Researcher: The target is a DUF4258 domain-containing protein from Hyphomicrobiales.

Target sequence: MSNILRRVQTLVRSGDYIVSRHGFRELAADDIVAEEALGGIEAAFVVEEYLESRKEPSVLVLQYDRGGRPIHVMWGVPRNAGRPAILVTAYRPAPERWSNDFKRRLK

Starting nanobody, numbered sequentially: QVQLQESGGGLVQAGGSLRLSCAASGTTSSIIWSGWYRQAPGKERELVAGISDGGRTNYADSVKGRFTISRDNAKNTVYLQMNSLKPEDTAVYYCAVLEDGGSRDGSFDFYWGQGTQVTVSS

The two are predicted to dock like this:
């Protein structure tokens, strides 16, 4: 079980999250409804975790929209702060860059 | 590059008030969230109050009704008004800001101030 995903789920449940300006632009660019990105976190699959490789801990998860189409969502939690959760970016994964189930990065 | 200048800490008697200020400089994009955290000796750092760029605030239960977070966007400054102070509020208070990273790689920039001591005597 992913500790950072569990933390993000707890924070989103309690409304303790923000959408970054960059994340907001990515949602709009791919026609992703913010409510679907937020609501899908409970059933999300961890794709990648970035616990030490970035300035702040983050997790890339796989979710599905209402039409059953895949979306990748990146969530961050500030190091040593624990809150809020930050929706950093979201996008529809490209089939040429990801495995057929969208859980593994190709190449 | 973001530098946070905290001020307003000090020694105060129980029941007194203090106002903390945190001025941000060196920003390269928008500050989308600001907060005040505190850390007492031997304890973990805890969020006291936060405010988003949309004005949404949240507070730790222990300070609700006594502390108020606000900001002045023209001065790029966030404030914490602390009233009815108790000895339990004694801690180092840290300002923190979240700057929009502006990058498609999913990074974000979270910055801490150096801390200012608040001591509440009985």
């Amino acid at each position: 079980m992913s500790n950072i995903l569990r933390r993000v789920q707890t924070l989103v449940r309690s409304g303790d999250y923000i959408v970054s300006r960059h994340g907001f632009r990515e949602l709009a660019a791919d026609d992703i409804v913010a409510e679907e990105a937020l609501g899908g976190i409970e059933a999300a699959f961890v794709v990648e975790e970035y616990l030490e490789s970035r300035k702040e801990p983050s997790v890339l998860v796989l979710q599905y929209d209402r039409g059953g189409r895949p979306i990748h969502v990146m969530w961050g939690v500030p190091r040593n702060a624990g809150r809020p959760a930050i929706l950093v970016t979201a996008y529809r994964p490209a089939p040429e860059r990801w495995s057929n189930d969208f859980k593994r990065r190709l190449k | 590059q973001v530098q946070l200048q905290e001020s307003g800490g000090g020694l105060v008697q129980a029941g007194g008030s203090l106002r903390l200020s945190c001025a941000a400089s060196g920003t390269t994009s928008s500050i989308i969230w600001s907060g005040w955290y505190r850390q007492a000796p031997g304890k973990e750092r805890e969020l006291v109050a936060g405010i988003s760029d949309g004005g949404r605030t949240n507070y730790a239960d222990s300070v609700k009704g006594r502390f108020t977070i606000s900001r002045d966007n023209a001065k790029n400054t966030v404030y914490l008004q602390m009233n009815s102070l108790k000895p339990e509020d004694t801690a180092v208070y840290y300002c923190a800001v979240l700057e929009d990273g502006g990058s498609r790689d999913g990074s974000f920039d979270f910055y801490w101030g150096q801390g200012t001591q608040v001591t509440v005597s009985s």

Modeller: Every structure and binding outcome here is computed rather than measured.

Researcher: Binder Asp100, in CDR3, packs against target Arg21 and His22 and hydrogen-bonds to their backbone. What does Asp100Glu do?

Modeller: Predicted affinity increases greatly, making this the running best. Glu100 keeps those hydrogen bonds, though not the packing. Binder Ser29 and Ile31 gain backbone hydrogen bonds to target Arg21, and binder Asn58 bonds to target Asp16. The extra methylene may let neighbouring loops settle better.

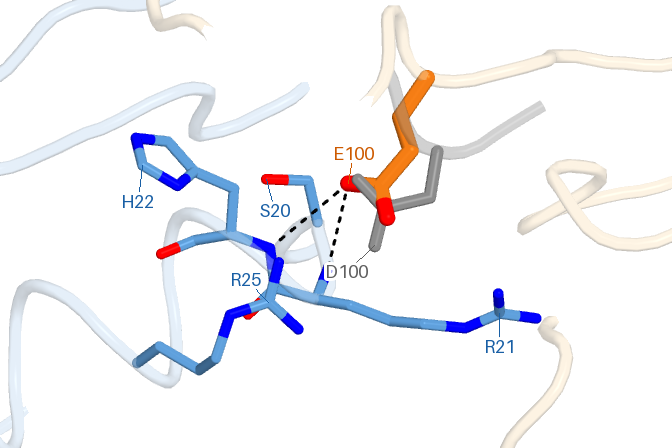
Asp100Glu beside target Ser20, Arg21, His22 and Arg25, with the old side chain gray, the new orange and the target blue. Only one of the repeated predictions is pictured each time, with dashes for its possible hydrogen bonds; the text counts only contacts that most of the models share.

Researcher: And Ser30Gly, in CDR1, where the serine only grazes target Arg21?

Modeller: Computed binding goes down, so serine stays. Glycine grazes Arg21 too, and binder Glu100 gains a salt bridge to target Arg25. The contacts don't explain the loss; glycine may loosen the loop.

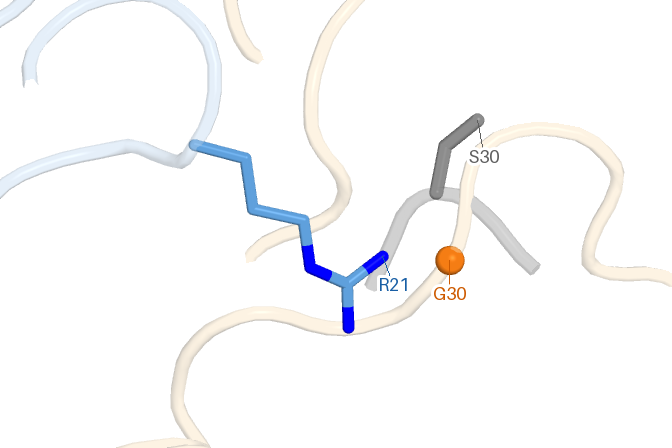
Ser30Gly with target Arg21.

Researcher: In CDR2, Asp53 forms a salt bridge with target Arg21, and Asn58 bonds to target Asp16. What about Asp53Ser with Asn58Thr?

Modeller: Predicted affinity decreases sharply, and the pair is dropped. Ser53 hardly reaches Arg21, while Thr58 only brushes target Gly15 and Asp16. Two polar links disappear together, so neither can take the blame alone.

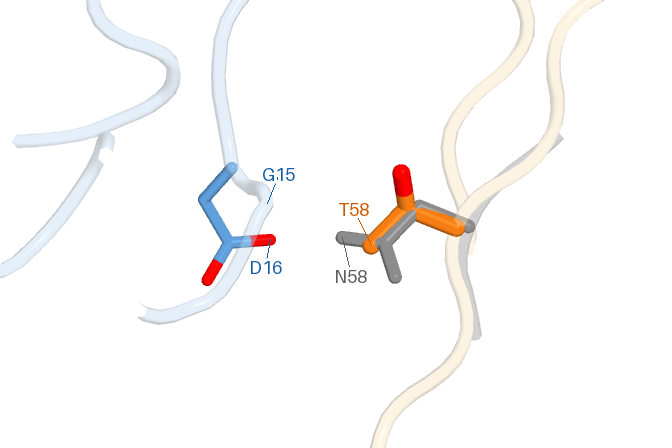
Asn58Thr with target Gly15 and Asp16.

Researcher: What if Glu100Tyr replaces the acid that bonds to the backbone of target Arg21 and His22?

Modeller: Computed binding goes far down, and glutamate stays. Tyrosine packs against target His22 and Val88, but the pose shifts, and binder Ser29 and Ile31 lose their bonds to Arg21. New contacts elsewhere apparently cannot replace the carboxylate's grip on the backbone.

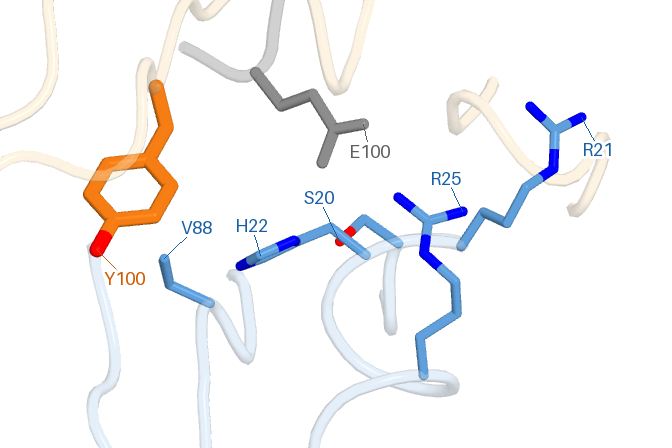
Glu100Tyr among target Ser20, Arg21, His22, Arg25 and Val88.

Researcher: Arg104, in CDR3, has only slight contact with target His22. How does Arg104Pro fare?

Modeller: There is a large decrease in predicted affinity, so it is set aside. Proline makes no lasting target contact, and binder Phe108 loses its packing against target Val77 and Pro78. Proline's constrained backbone may reshape the loop.

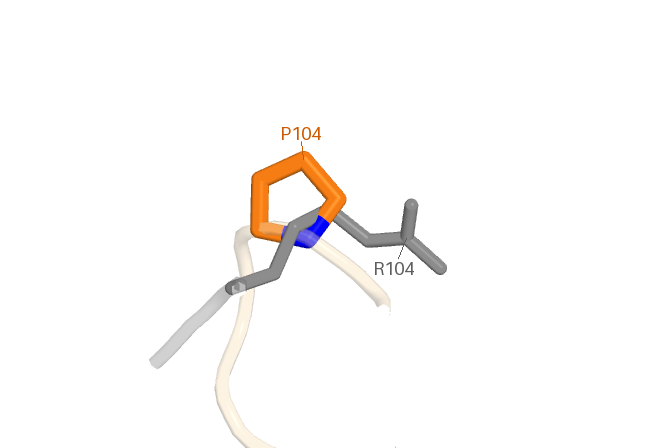
Arg104Pro, with the old binder overlaid on the new pose and no target residue close enough to draw.

Researcher: Ile32, in CDR1, rests against target Ile18, Ser20 and Arg21. What happens with Ile32Tyr?

Modeller: Computed binding goes down steeply; isoleucine remains. Tyrosine keeps only Ser20. Binder Ser29 and Ile31 lose their bonds to Arg21, and binder Arg56 its bond to target Gly15. The ring is probably too bulky here.

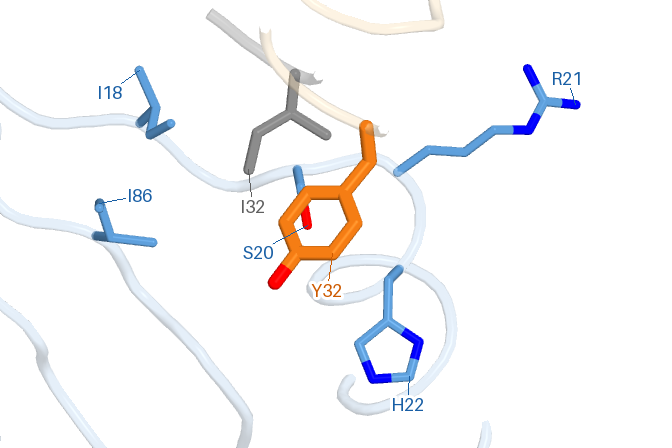
Ile32Tyr among target Ile18, Ser20, Arg21, His22 and Ile86.

Researcher: Take Asp53Glu with Leu98Val. Asp53 pairs with target Arg21, and Leu98, in CDR3, packs against target Pro84 and Ile86.

Modeller: Predicted affinity increases, and both changes enter the running best. Glu53 keeps the salt bridge and adds packing against Arg21, while Val98 lies against target Ile18 and Ile86. Binder Ile31 loses its bond to Arg21. Either the longer acid or the more compact hydrophobic side chain could account for the gain.

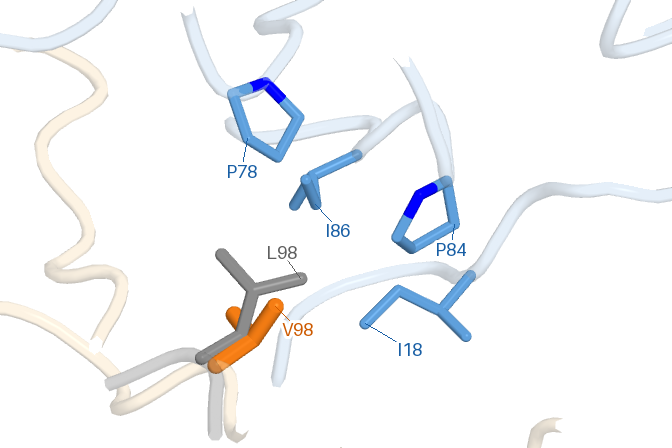
Leu98Val with target Ile18, Pro78, Pro84 and Ile86.

Researcher: What about Glu100Arg with Ser107Leu? Glu100 holds the backbone of target Arg21 and His22, while Ser107, also in CDR3, has no consistent contact.

Modeller: Computed binding goes far down, and neither is kept. No reliable pose emerges, so new contacts cannot be assigned. A positive charge near target Arg21 and Arg25 could be repelled, but the leucine may also contribute.

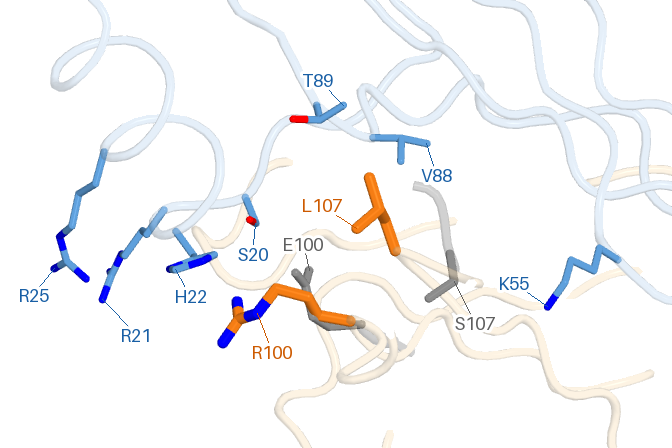
Glu100Arg and Ser107Leu with target Ser20, Arg21, His22, Arg25, Lys55, Val88 and Thr89.

Researcher: And Ser29Asp with Phe108Trp? Ser29, in CDR1, bonds through its backbone to target Arg21. Phe108, in CDR3, covers target Glu56, Gly76, Val77, Pro78, Ile86 and Val88.

Modeller: This variant becomes the running best, as predicted affinity increases. Asp29 keeps the backbone bond, and Trp108 covers the same patch except Val88. Binder Glu100 gains packing against target Ser20, and binder Arg104 a backbone bond to target His22, though binder Asp105 loses a salt bridge to target Lys55. The broader ring may suit this largely nonpolar patch, but the pair doesn't isolate it.

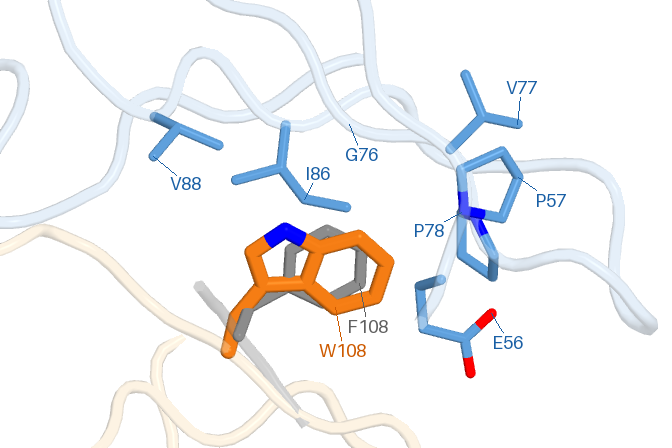
Phe108Trp with target Glu56, Pro57, Gly76, Val77, Pro78, Ile86 and Val88.

Researcher: Val98 now packs against target Ile18. What does Val98Ala do?

Modeller: Computed binding goes down, so valine stays. Alanine loses Ile18 and only skims target Ile86. Despite new salt bridges elsewhere, a methyl group seems too small to fill this hydrophobic spot.

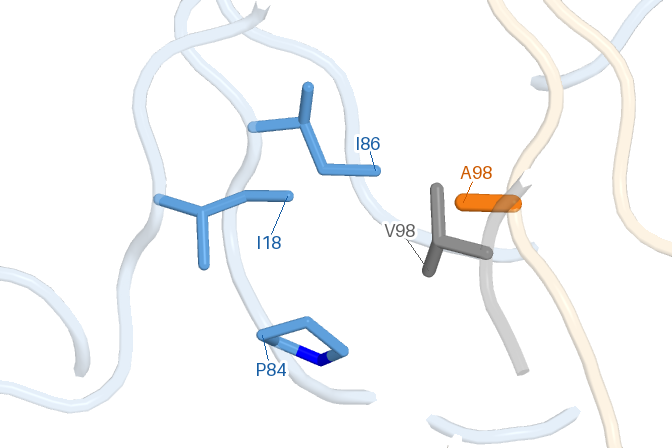
Val98Ala with target Ile18, Pro84 and Ile86.

Researcher: How about Trp108Asn, where the ring spans target Glu56, Gly76, Val77, Pro78 and Ile86?

Modeller: Predicted affinity decreases greatly, and tryptophan is retained. Asparagine hydrogen-bonds to Glu56 and still touches Ile86, but leaves Gly76, Val77 and Pro78. A polar bond is probably poor compensation for that much buried surface.

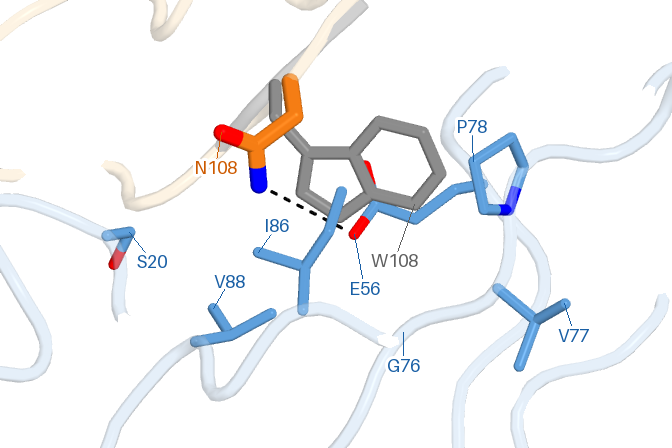
Trp108Asn with target Ser20, Glu56, Gly76, Val77, Pro78, Ile86 and Val88.

Researcher: Glu100 packs against target Ser20 and Arg21 and bonds to the backbone of Arg21 and His22. What about Glu100Asp in this setting?

Modeller: Computed binding goes down by a wide margin, so Glu100 stands. Aspartate holds Arg21 but loses Ser20 and His22. The charge is identical, which suggests that reach matters.

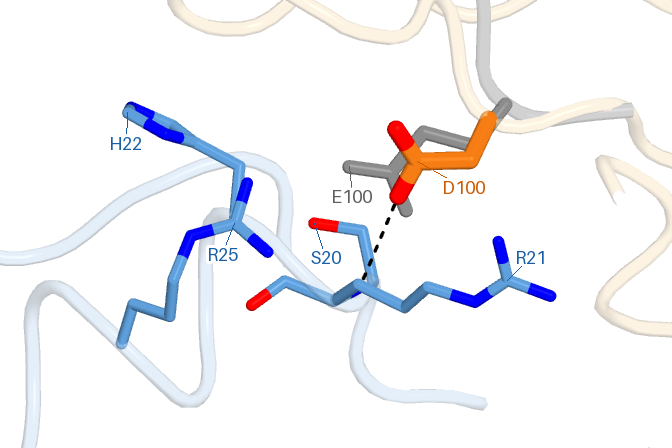
Glu100Asp beside target Ser20, Arg21, His22 and Arg25.

Researcher: And Asp29Thr, where the backbone bonds to target Arg21?

Modeller: Predicted affinity is essentially unchanged, and the running best keeps aspartate. Threonine makes the same bond, as serine did. The side chain seems to matter little, which points to Trp108 as the likelier source of the earlier paired gain.

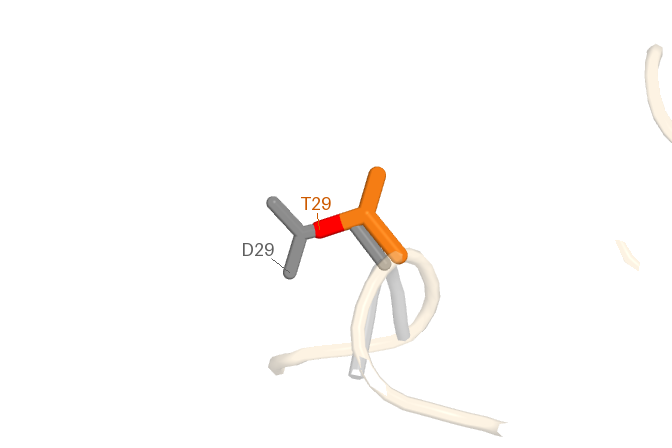
Asp29Thr, with no target residue close enough to draw.

Researcher: What about Ser30Ala with Ile32Phe? Ser30 grazes target Arg21, and Ile32 packs against target Ile18, Ser20 and Arg21.

Modeller: A large decrease in predicted affinity rules out the pair. Ala30 still grazes Arg21, while Phe32 trades it for target Ile86. Binder Arg56 loses its bond to target Gly15 and its packing against target Tyr17. The resemblance to Ile32Tyr suggests the ring is responsible, though Ala30 is not cleared.

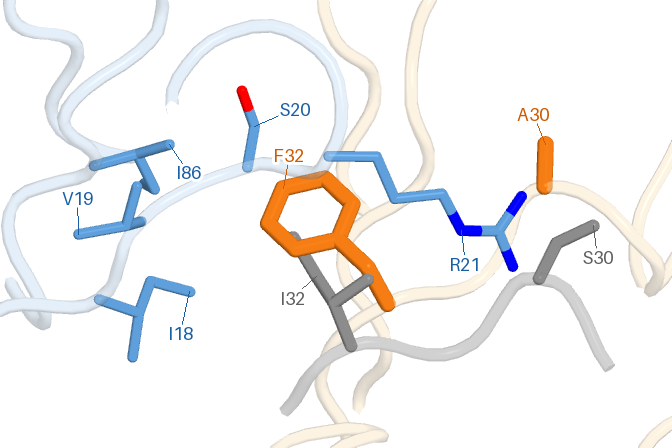
Ile32Phe and Ser30Ala with target Ile18, Val19, Ser20, Arg21 and Ile86.

Researcher: Consider Ile31Ser with Asn58Asp. Ile31, in CDR1, scarcely meets target Arg21, and Asn58 hydrogen-bonds to target Asp16.

Modeller: Computed binding goes sharply down, and both are discarded. Ser31 gains a backbone bond to Arg21, but Asp58 has no stable target contact. Replacing an amide donor with an acid probably repels Asp16, although the two changes aren't separated.

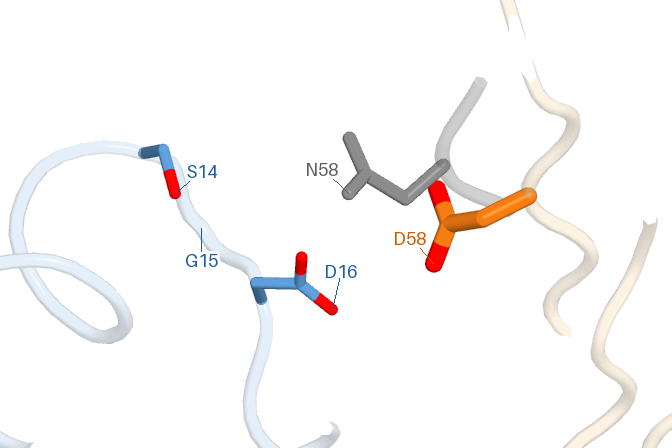
Asn58Asp with target Ser14, Gly15 and Asp16.

Researcher: And Ile31Val alone, at that marginal contact with target Arg21?

Modeller: Computed binding holds about level, so isoleucine stays. Valine makes equally little contact, suggesting that the lost methyl group contributes little.

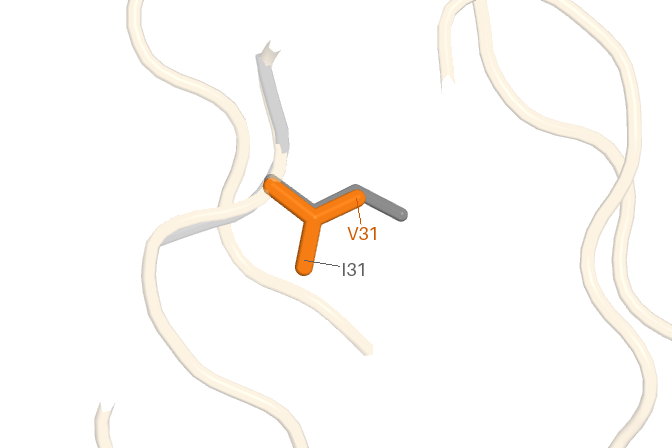
Ile31Val, with no target residue close enough to draw.

Researcher: Which design is best overall?

Modeller: The one carrying Ser29Asp, Asp53Glu, Leu98Val, Asp100Glu and Phe108Trp. Its predicted affinity is far above the start's, and its modelled interface is confident.

Its sequence is: QVQLQESGGGLVQAGGSLRLSCAASGTTDSIIWSGWYRQAPGKERELVAGISEGGRTNYADSVKGRFTISRDNAKNTVYLQMNSLKPEDTAVYYCAVVEEGGSRDGSWDFYWGQGTQVTVSS

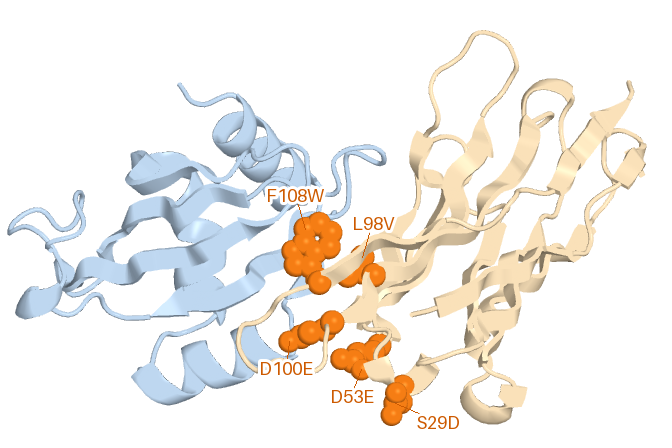
The final complex, with the target pale blue, the binder pale orange and side chains differing from the start as orange spheres.

Researcher: What does this target want from a binder?

Modeller: The predictions favor acids around target Arg21: glutamate at binder position 100 to hold the backbone of Arg21 and His22, and a salt bridge from position 53. They favor a broad aromatic at 108 over target Gly76, Val77, Pro78 and Ile86, branched aliphatic residues at 32 and 98 against target Ile18, and asparagine at 58 facing target Asp16.

Binder Trp33, Tyr37, Leu47, Arg56, Phe110 and Trp112 also carry the modelled interface, but are never varied. Positions 29 and 31 tolerate the modest single swaps tried.

The predictions argue against rings at 32, a shorter acid or tyrosine at 100, alanine at 98, a small polar residue at 108, glycine at 30 and proline at 104. Arginine at 100 and aspartate at 58 also look unfavorable, though each appears only alongside another change.